The target is an antitoxin SocA-like Panacea domain-containing protein from Lactobacillaceae.

Target sequence: MVKYSYNDVADWFLVEGKGKISPKKLQKLVYYAYAWVLTLLNDSSEELNIRLFDDAKFEAWVHGPVLRDLHAEYASYGFENIEEPKEQPEFVEDIQDILEQVWEVYGNYSADQLESMTHQEKPWRNARKDLSPLDSSSTLIDDRDIFNCYIQRVG

Starting antibody Fv, numbered sequentially along each chain: VH: QVQLQQSGAELVRPGTSVKVSCKASGYSISLLILQWIKQRPGQGLEWIGVIDLKYDIIDYNANFKGKATLTADKSSSIVYMQLSSLTSDDSAVYFCARILEVMGRLSVYWGQGTTLTVSS VL: DVVMTQTPLSLPVSLGDQASISCSSSQSLVNSNGDTMLHWYLQKPGQSPKLLIYKVSNRASGVPDRFSGSGSGTYFTLKISRVEAEDLGVYFCSQNLNLRTTFGGGTKLEIK

Computed backbone of the complex, before any changes:
């Protein structure tokens, strides 16, 4: 399998969003792309051999799943849209198809709506189960929890 | 990408059997729900049955019980449909079709069809 | 099994006309999630069917917005607001509750 970076995925959404994506929204879109690739391309939660990227791990922050290094890269934009020119990366056909579906389904939600959706899901909740709602945390979100959550949404 | 590739056309004699294949690609094989549909020339669509590989469920239209048998080779991602005791009424185009619901969106992918001609 | 009844069997039109096709089911098509599992396909000569509308009113990817679906209960309608040459062919309604699929008899959309 061709190896991708989390930055390749982020750049793809920044181009697709045409300058209308804030840092929070970007994090959630990258999370959903990761989650759906993990779910659609692996056979079981016990053997997760295929990942969209492996150079970063999602942490369970107060405002949902976050890649720490991606946060640092765009933190200066605050709540504003990221307006950096990017070239859209190329992905193999199966992954390109999944990214397009993620954009079609999630791309019209606001950042706050996407955050709320991740808060309703076991992967984020399990990573925070011993925390108060406002406690900061860098606890990693478990890929098995992601797979087990999202596989229930495939019919 | 999700694709279905069917085996080629068949010309067979009455009273024999035939086995048509459908190779699925795209996504995990554990997600495959595959149906078979018959269409006689100039006629509508008739459902034959379904195979669900995640739960090993196979179900048939009552009109095809004893006529059609669905099997799968999970390692090769190929589903087979065997038709037995062939008559001229079995001459038709046979489609495999994959139904997939992901992210609340329903997609249906069709094979190209396999033409079966049963001639005496 | 669920019987799907489709009308008309043939629908001659001029290009640019509005077209309307009806489909009824012998029982409710609502599944346990609250979705109504009624779908529409177009089959052009020599081709496999292509999904147009799923779950009553949702356009499949790449389907023009001149196609719309509606209905409730056991009665459903496909409308084409301005028929184009590429829309000609046979339209099928279909249900797939409980992994068992049935089809309507089809409607041939053809030029007068």
């Amino acid at each position: 399998m061709v190896k991708y970076s989390y930055n390749d995925v982020a750049d793809w959404f920044l181009v697709e969003g045409k300058g209308k994506i804030s840092p929070k929204k970007l994090q959630k879109l990258v999370y959903y792309a990761y989650a759906w690739v993990l779910t659609l391309l692996n056979d079981s939660s016990e053997e997760l051999n295929i990942r969209l990227f492996d150079d970063a791990k999602f942490e369970a922050w107060v405002h949902g799943p976050v890649l720490r290094d991606l946060h640092a890269e765009y933190a200066s934009y605050g709540f504003e849209n990221i307006e950096e020119p990017k070239e859209q990366p190329e992905f193999v056909e199966d992954i390109q198809d999944i990214l397009e579906q993620v954009w079609e389904v999630y791309g019209n939600y606001s950042a706050d709506q996407l955050e709320s959706m991740t808060h309703q899901e076991k992967p984020w909740r399990n990573a925070r189960k011993d925390l108060s709602p406002l406690d900061s945390s860098s606890t990693l979100i478990d890929d098995r929890d992601i797979f087990n959550c999202y596989i229930q949404r495939v019919g | 990408q999700v694709q279905l590739q069917q085996s080629g056309a068949e010309l067979v004699r009455p009273g024999t059997s035939v086995k048509v294949s459908c190779k699925a690609s795209g996504y995990s094989i554990s997600l495959l729900i595959l149906q078979w549909i018959k269409q006689r020339p100039g006629q509508g669509l008739e459902w034959i049955g379904v195979i669900d590989l995640k739960y090993d469920i196979i179900d048939y239209n009552a009109n095809f019980k004893g006529k059609a048998t669905l099997t799968a080779d999970k390692s090769s991602s190929i589903v087979y449909m065997q038709l037995s005791s062939l008559t001229s009424d079995d001459s038709a185009v046979y489609f495999c079709a994959r139904i997939l619901e992901v992210m609340g969106r329903l997609s249906v992918y069709w094979g190209q069809g396999t033409t079966l001609t049963v001639s005496s | 099994d669920v019987v799907m009844t489709q009308t008309p069997l043939s629908l001659p039109v001029s290009l640019g006309d509005q077209a309307s096709i009806s489909c009824s089911s012998s029982q409710s098509l609502v599944n346990s999630n609250g979705d109504t599992m009624l779908h529409w396909y177009l089959q052009k000569p020599g081709q496999s069917p292509k999904l147009l509308i799923y779950k009553v009113s949702n356009r499949a990817s790449g389907v023009p917005d001149r196609f719309s679906g509606s209905g409730s209960g056991t009665y459903f309608t496909l409308k084409i607001s301005r028929v184009e040459a590429e829309d000609l062919g046979v339209y099928f309604c279909s249900q797939n509750l409980n992994l068992r699929t049935t089809f309507g008899g089809g409607t041939k959309l053809e030029i007068k």

All structures and binding effects described here are inferred by computation, not observed in experiments.

What happens with heavy-chain Leu31Tyr, Ile33Leu and Leu100Phe?

Prediction: Computed binding goes down sharply. In CDR-H1, Leu31 packs against target Leu40, Ile151 and Val154. Tyrosine gives up Leu40 and hydrogen-bonds to the target's Thr39 backbone, while positions 33 and 100 remain peripheral. Heavy-chain Gln1, Tyr27 and Ser28 each lose a hydrogen bond, suggesting that the added bulk unsettles the fit.

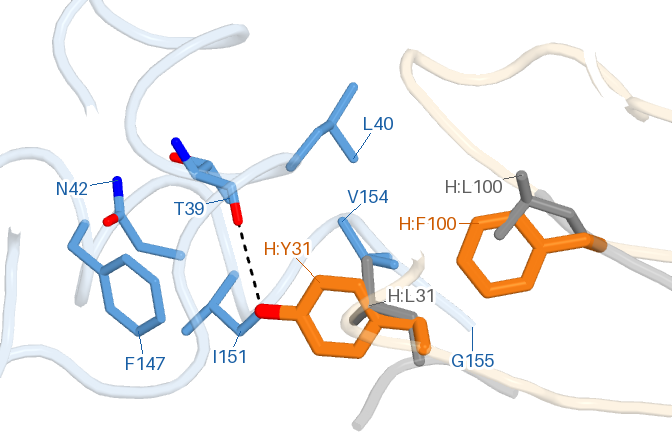
Heavy-chain Leu31Tyr and Leu100Phe near target Leu40, Ile151 and Val154, with old side chains gray, new ones orange and target residues blue. Here and below, any dashes link polar atoms that lie close in one sampled model; only those that persist from model to model count as bonds in the text.

How do heavy-chain Ser28Gly, Ser30Phe and Glu101Asp fare?

Prediction: Computed binding falls steeply, and the complex cannot be placed reliably. In the parent sequence, Ser28 hydrogen-bonds to target Leu40 and Asp43, Ser30 grazes Asp43, and Glu101 in CDR-H3 pairs backbones with target Gly155. Flexible glycine and bulky phenylalanine may disturb CDR-H1, but the new contacts are unknown.

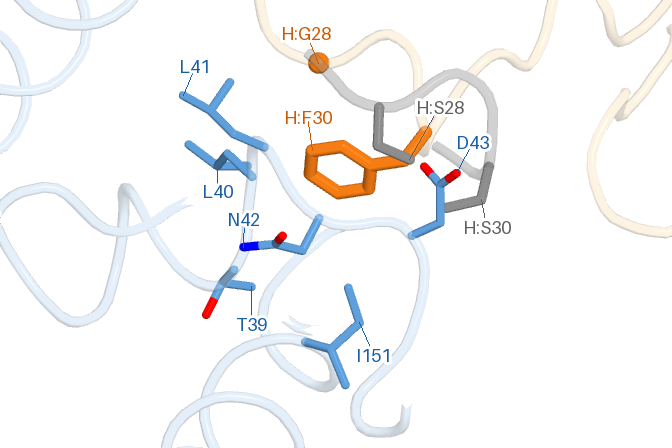
Heavy-chain Ser28Gly and Ser30Phe, laid onto the parent's pose near target Leu40 and Asp43.

What about heavy-chain Ser28Ala with Leu106Tyr?

Prediction: Computed binding goes up, and this variant becomes the parent sequence. Alanine keeps the backbone bond to target Leu40 and rests against Leu41, Asn42 and Asp43. It lacks serine's hydroxyl, but heavy-chain Ser30 takes over hydrogen bonding to Asp43. Position 106 makes no lasting contact either way, though an indirect contribution is possible.

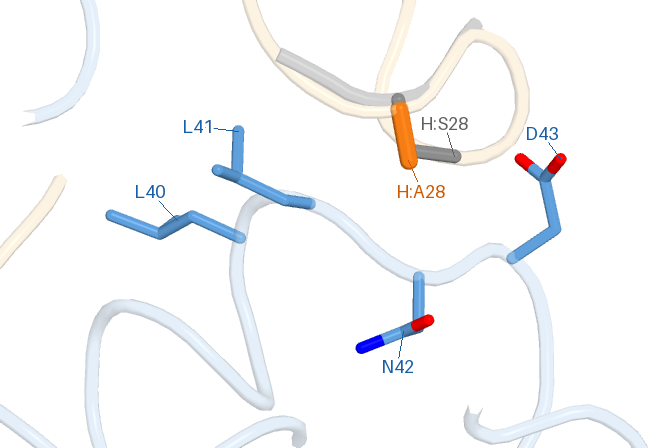
Heavy-chain Ser28Ala beside target Leu40, Leu41, Asn42 and Asp43.

What follows from heavy-chain Tyr27Arg and Met103Val?

Prediction: There is a large drop in computed binding, with no dependable binding arrangement. Tyr27 normally lies against target Leu40 and Ile98 and hydrogen-bonds to Asp97 and Gln101. Met103 reaches target Trp36, Gln101, Val102, Val105 and Tyr106. Charged arginine and short valine probably suit these largely nonpolar surfaces poorly.

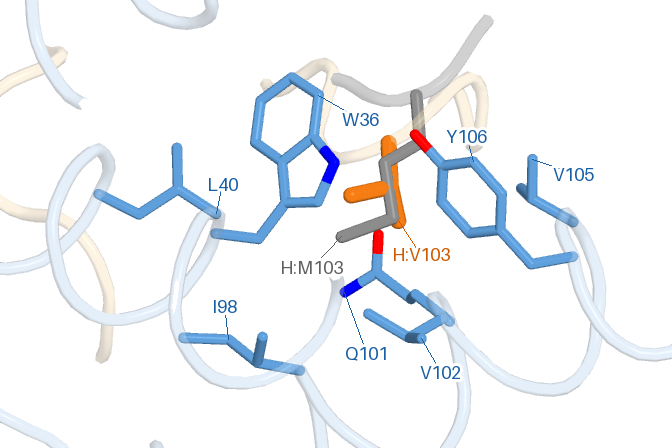
Heavy-chain Met103Val near target Trp36, Val102 and Val105.

Do heavy-chain Tyr55Asp and Ile99Leu make a difference?

Prediction: Computed binding rises, and both changes join the parent sequence. Position 55 in CDR-H2 stays clear of the target, and position 99 only brushes target Gly155 before and after. The contacts do not explain the gain.

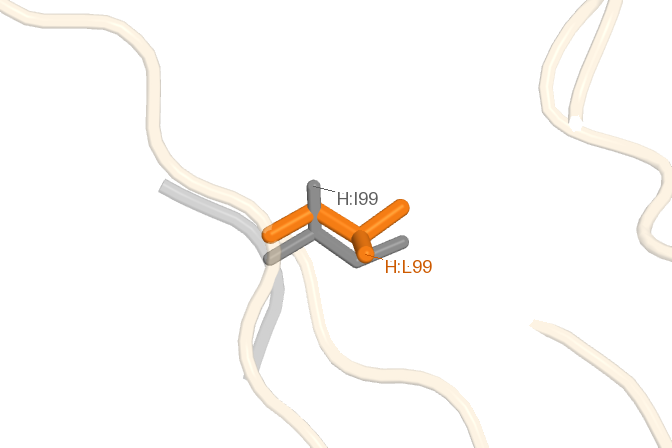
Heavy-chain Ile99Leu, with no target residue close enough to draw.

How does the pairing of heavy-chain Ile29Lys and Met103Leu do?

Prediction: Computed binding goes far down. Position 29, previously marginal, gains a backbone bond to target Asp43, while heavy-chain Ser30 loses a bond to that residue. Leucine keeps most of methionine's partners but misses target Val102, so this patch may need a longer, more flexible side chain.

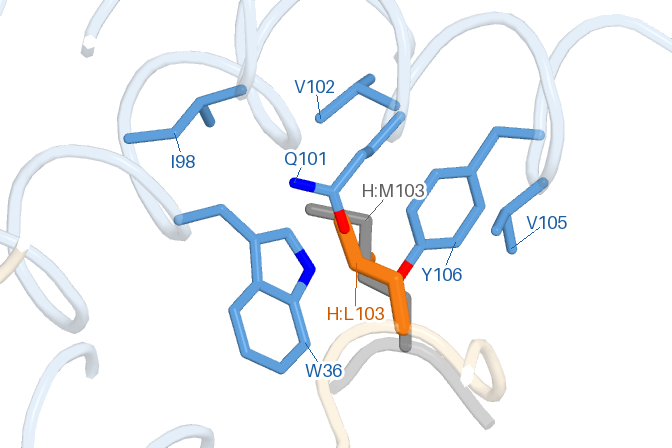
Heavy-chain Met103Leu near target Trp36, Val102 and Val105.

What do heavy-chain Leu100Phe and Glu101Arg bring?

Prediction: They lower computed binding greatly. Phenylalanine reaches target Leu40, which leucine did not, and arginine preserves the backbone bond to target Gly155. Heavy-chain Ala28 loses touch with target Asn42. These shifts hardly explain the loss, although the reversed charge near target Arg153 might contribute.

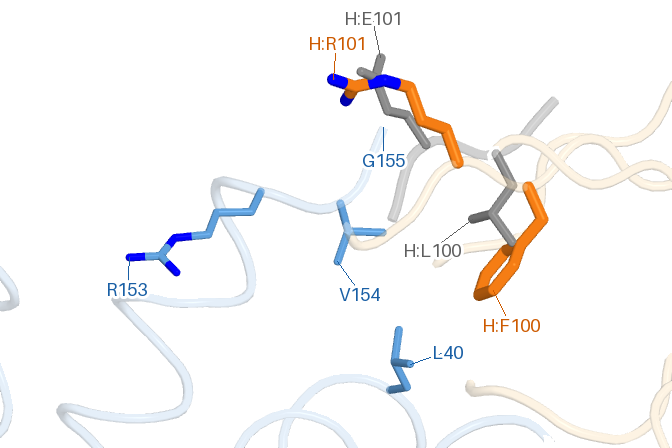
Heavy-chain Leu100Phe and Glu101Arg near target Leu40, Arg153 and Gly155.

Where do heavy-chain Tyr27His and Glu101Ile lead?

Prediction: Computed binding drops heavily. Histidine still meets target Leu40 but loses Ile98 and the hydrogen bonds to Asp97 and Gln101, plausibly because it is shorter than tyrosine. Isoleucine retains glutamate's contacts with target Gly155, though not its charge.

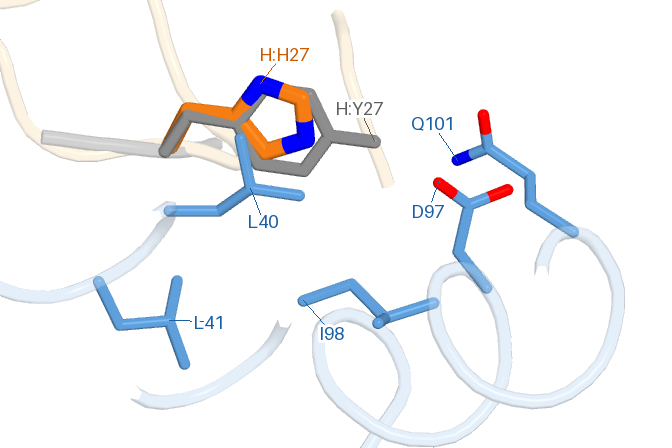
Heavy-chain Tyr27His near target Leu40, Asp97, Ile98 and Gln101.

What if heavy-chain Leu31Ile accompanies light-chain Val30Leu and Asn31Asp?

Prediction: Computed binding holds about level, and the parent sequence stays. Isoleucine keeps target Val154 but lets go of Leu40, apparently at little cost. Neither light-chain position, both in CDR-L1, engages the target before or after.

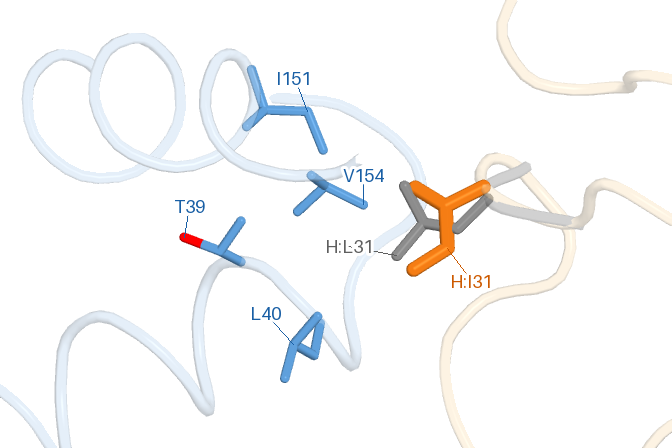
Heavy-chain Leu31Ile near target Leu40 and Val154.

And heavy-chain Ala28Ser with light-chain Leu29Val?

Prediction: Computed binding is essentially unchanged, so neither change is kept. Serine regains its hydrogen bond to target Asp43 as heavy-chain Ser30 loses bonds there, suggesting that the two serines can substitute for each other. The backbone bond to target Leu40 persists, and the light-chain position stays out of contact.

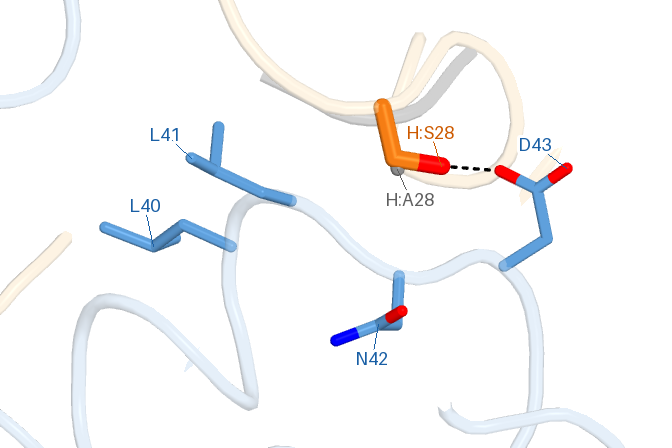
Heavy-chain Ala28Ser beside target Leu40 and Asp43.

How do heavy-chain Ser30His, Leu99Ile and Val102Pro turn out?

Prediction: Down goes computed binding, by a wide margin. Histidine bonds to target Asp43 and Asn42 but lacks serine's backbone-mediated bonds with Asp43, and heavy-chain Ala28 loses its packing along that loop. Position 99 slips away from target Gly155. Proline keeps valine's contact with target Leu40 but not Trp36, so both CDR-H1 and CDR-H3 may fit less well.

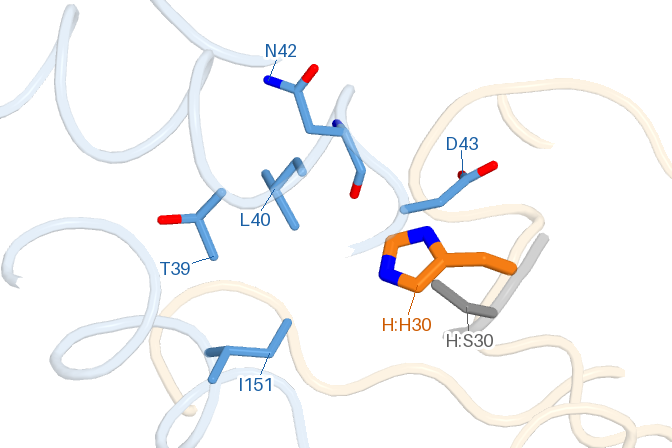
Heavy-chain Ser30His near target Asn42 and Asp43.

What comes of heavy-chain Ile29Leu and Ser30Leu?

Prediction: Computed binding goes down. Position 29 loses its faint contact with target Asp43, and Leu30 touches that residue without any of serine's hydrogen bonds. Heavy-chain Ala28 also loses its packing on target Leu41, Asn42 and Asp43. A nonpolar side chain seems a poor partner for this carboxylate.

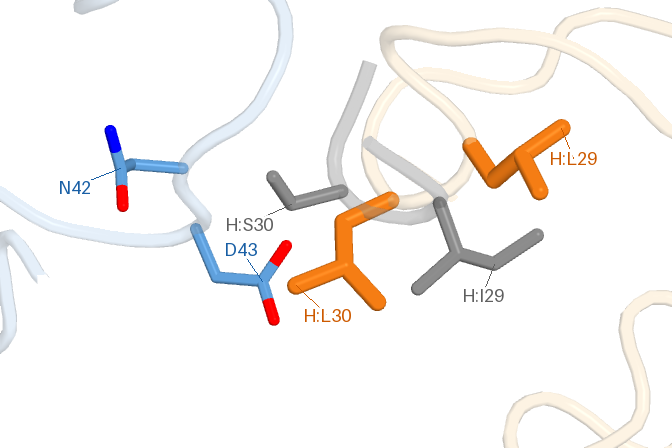
Heavy-chain Ile29Leu and Ser30Leu near target Asn42 and Asp43.

What is the effect of heavy-chain Leu100Tyr and Glu101Tyr?

Prediction: The decline in computed binding is large. Tyr100 only skims target Gly155, much as leucine did, and Tyr101 keeps the backbone bond to it. The contacts offer little explanation, though adjacent aromatic rings may strain CDR-H3.

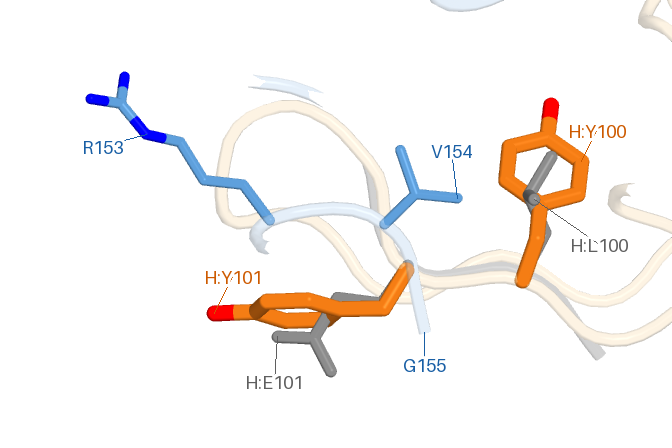
Heavy-chain Leu100Tyr and Glu101Tyr near target Arg153, Val154 and Gly155.

How about heavy-chain Ser30Leu with Met103Asp?

Prediction: Computed binding plunges, leaving no trustworthy pose. Leucine removes the hydroxyl facing target Asp43, and aspartate puts a charge where methionine meets target Trp36, Val102 and Val105. Ser30Leu appeared earlier in a variant with a milder loss, which points tentatively to the aspartate as an added burden.

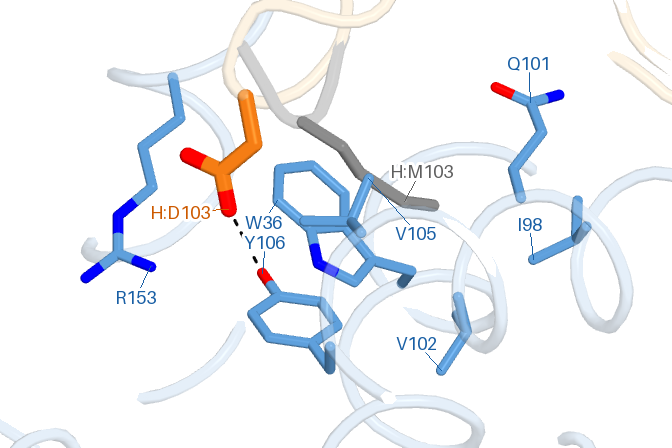
Heavy-chain Met103Asp near target Trp36, Val102 and Val105.

What results from heavy-chain Leu31Ile, Asp52Ser and Leu100Gln?

Prediction: Computed binding goes up, and all three changes are kept. Where Leu100 made only glancing contact, glutamine hydrogen-bonds to the target's Gly155 backbone. Ile31 again holds target Val154 without Leu40, and position 52 in CDR-H2 remains out of contact. Heavy-chain Gln1 gains a backbone bond with target Glu93, while Tyr27 loses its bond to target Asp97. Glutamine is a plausible contributor, but no variant tests it alone.

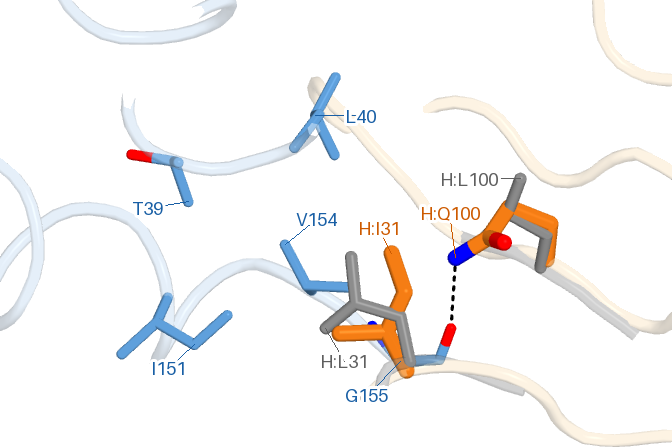
Heavy-chain Leu31Ile and Leu100Gln near target Leu40, Val154 and Gly155.

This variant is the best overall, with a confidently modelled interface and computed binding far above the start. It carries heavy-chain Ser28Ala, Leu31Ile, Asp52Ser, Tyr55Asp, Ile99Leu, Leu100Gln and Leu106Tyr.

Final sequence: VH: QVQLQQSGAELVRPGTSVKVSCKASGYAISILILQWIKQRPGQGLEWIGVISLKDDIIDYNANFKGKATLTADKSSSIVYMQLSSLTSDDSAVYFCARLQEVMGRYSVYWGQGTTLTVSS VL: DVVMTQTPLSLPVSLGDQASISCSSSQSLVNSNGDTMLHWYLQKPGQSPKLLIYKVSNRASGVPDRFSGSGSGTYFTLKISRVEAEDLGVYFCSQNLNLRTTFGGGTKLEIK

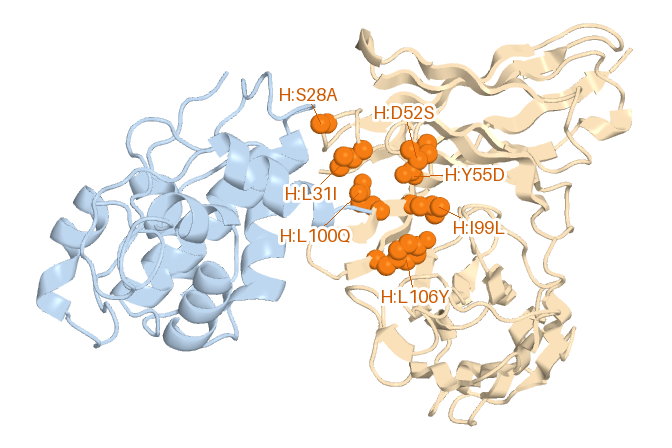
The final complex, with the target pale blue, the binder pale orange and changed side chains as orange spheres.

The predictions favor an interface carried by the heavy chain. In CDR-H3, nonpolar Val102 and long, flexible Met103 cover the patch around target Trp36, while Arg105 forms a salt bridge with target Glu104. Polar Gln100 and the Glu101 backbone hold target Gly155. In CDR-H1, Tyr27 supplies a ring for target Leu40 and Ile98 and a hydroxyl for Gln101. A small residue at 28 pairs backbones with target Leu40, Ser30 hydrogen-bonds to target Asp43, and leucine or isoleucine at 31 meets target Val154.

Computed binding goes down in every variant that replaces heavy-chain Tyr27, Ser30, Glu101 or Met103, or puts an aromatic ring at 31 or 100. Since these changes always come with others, the predictions favor avoiding them without establishing what each costs alone.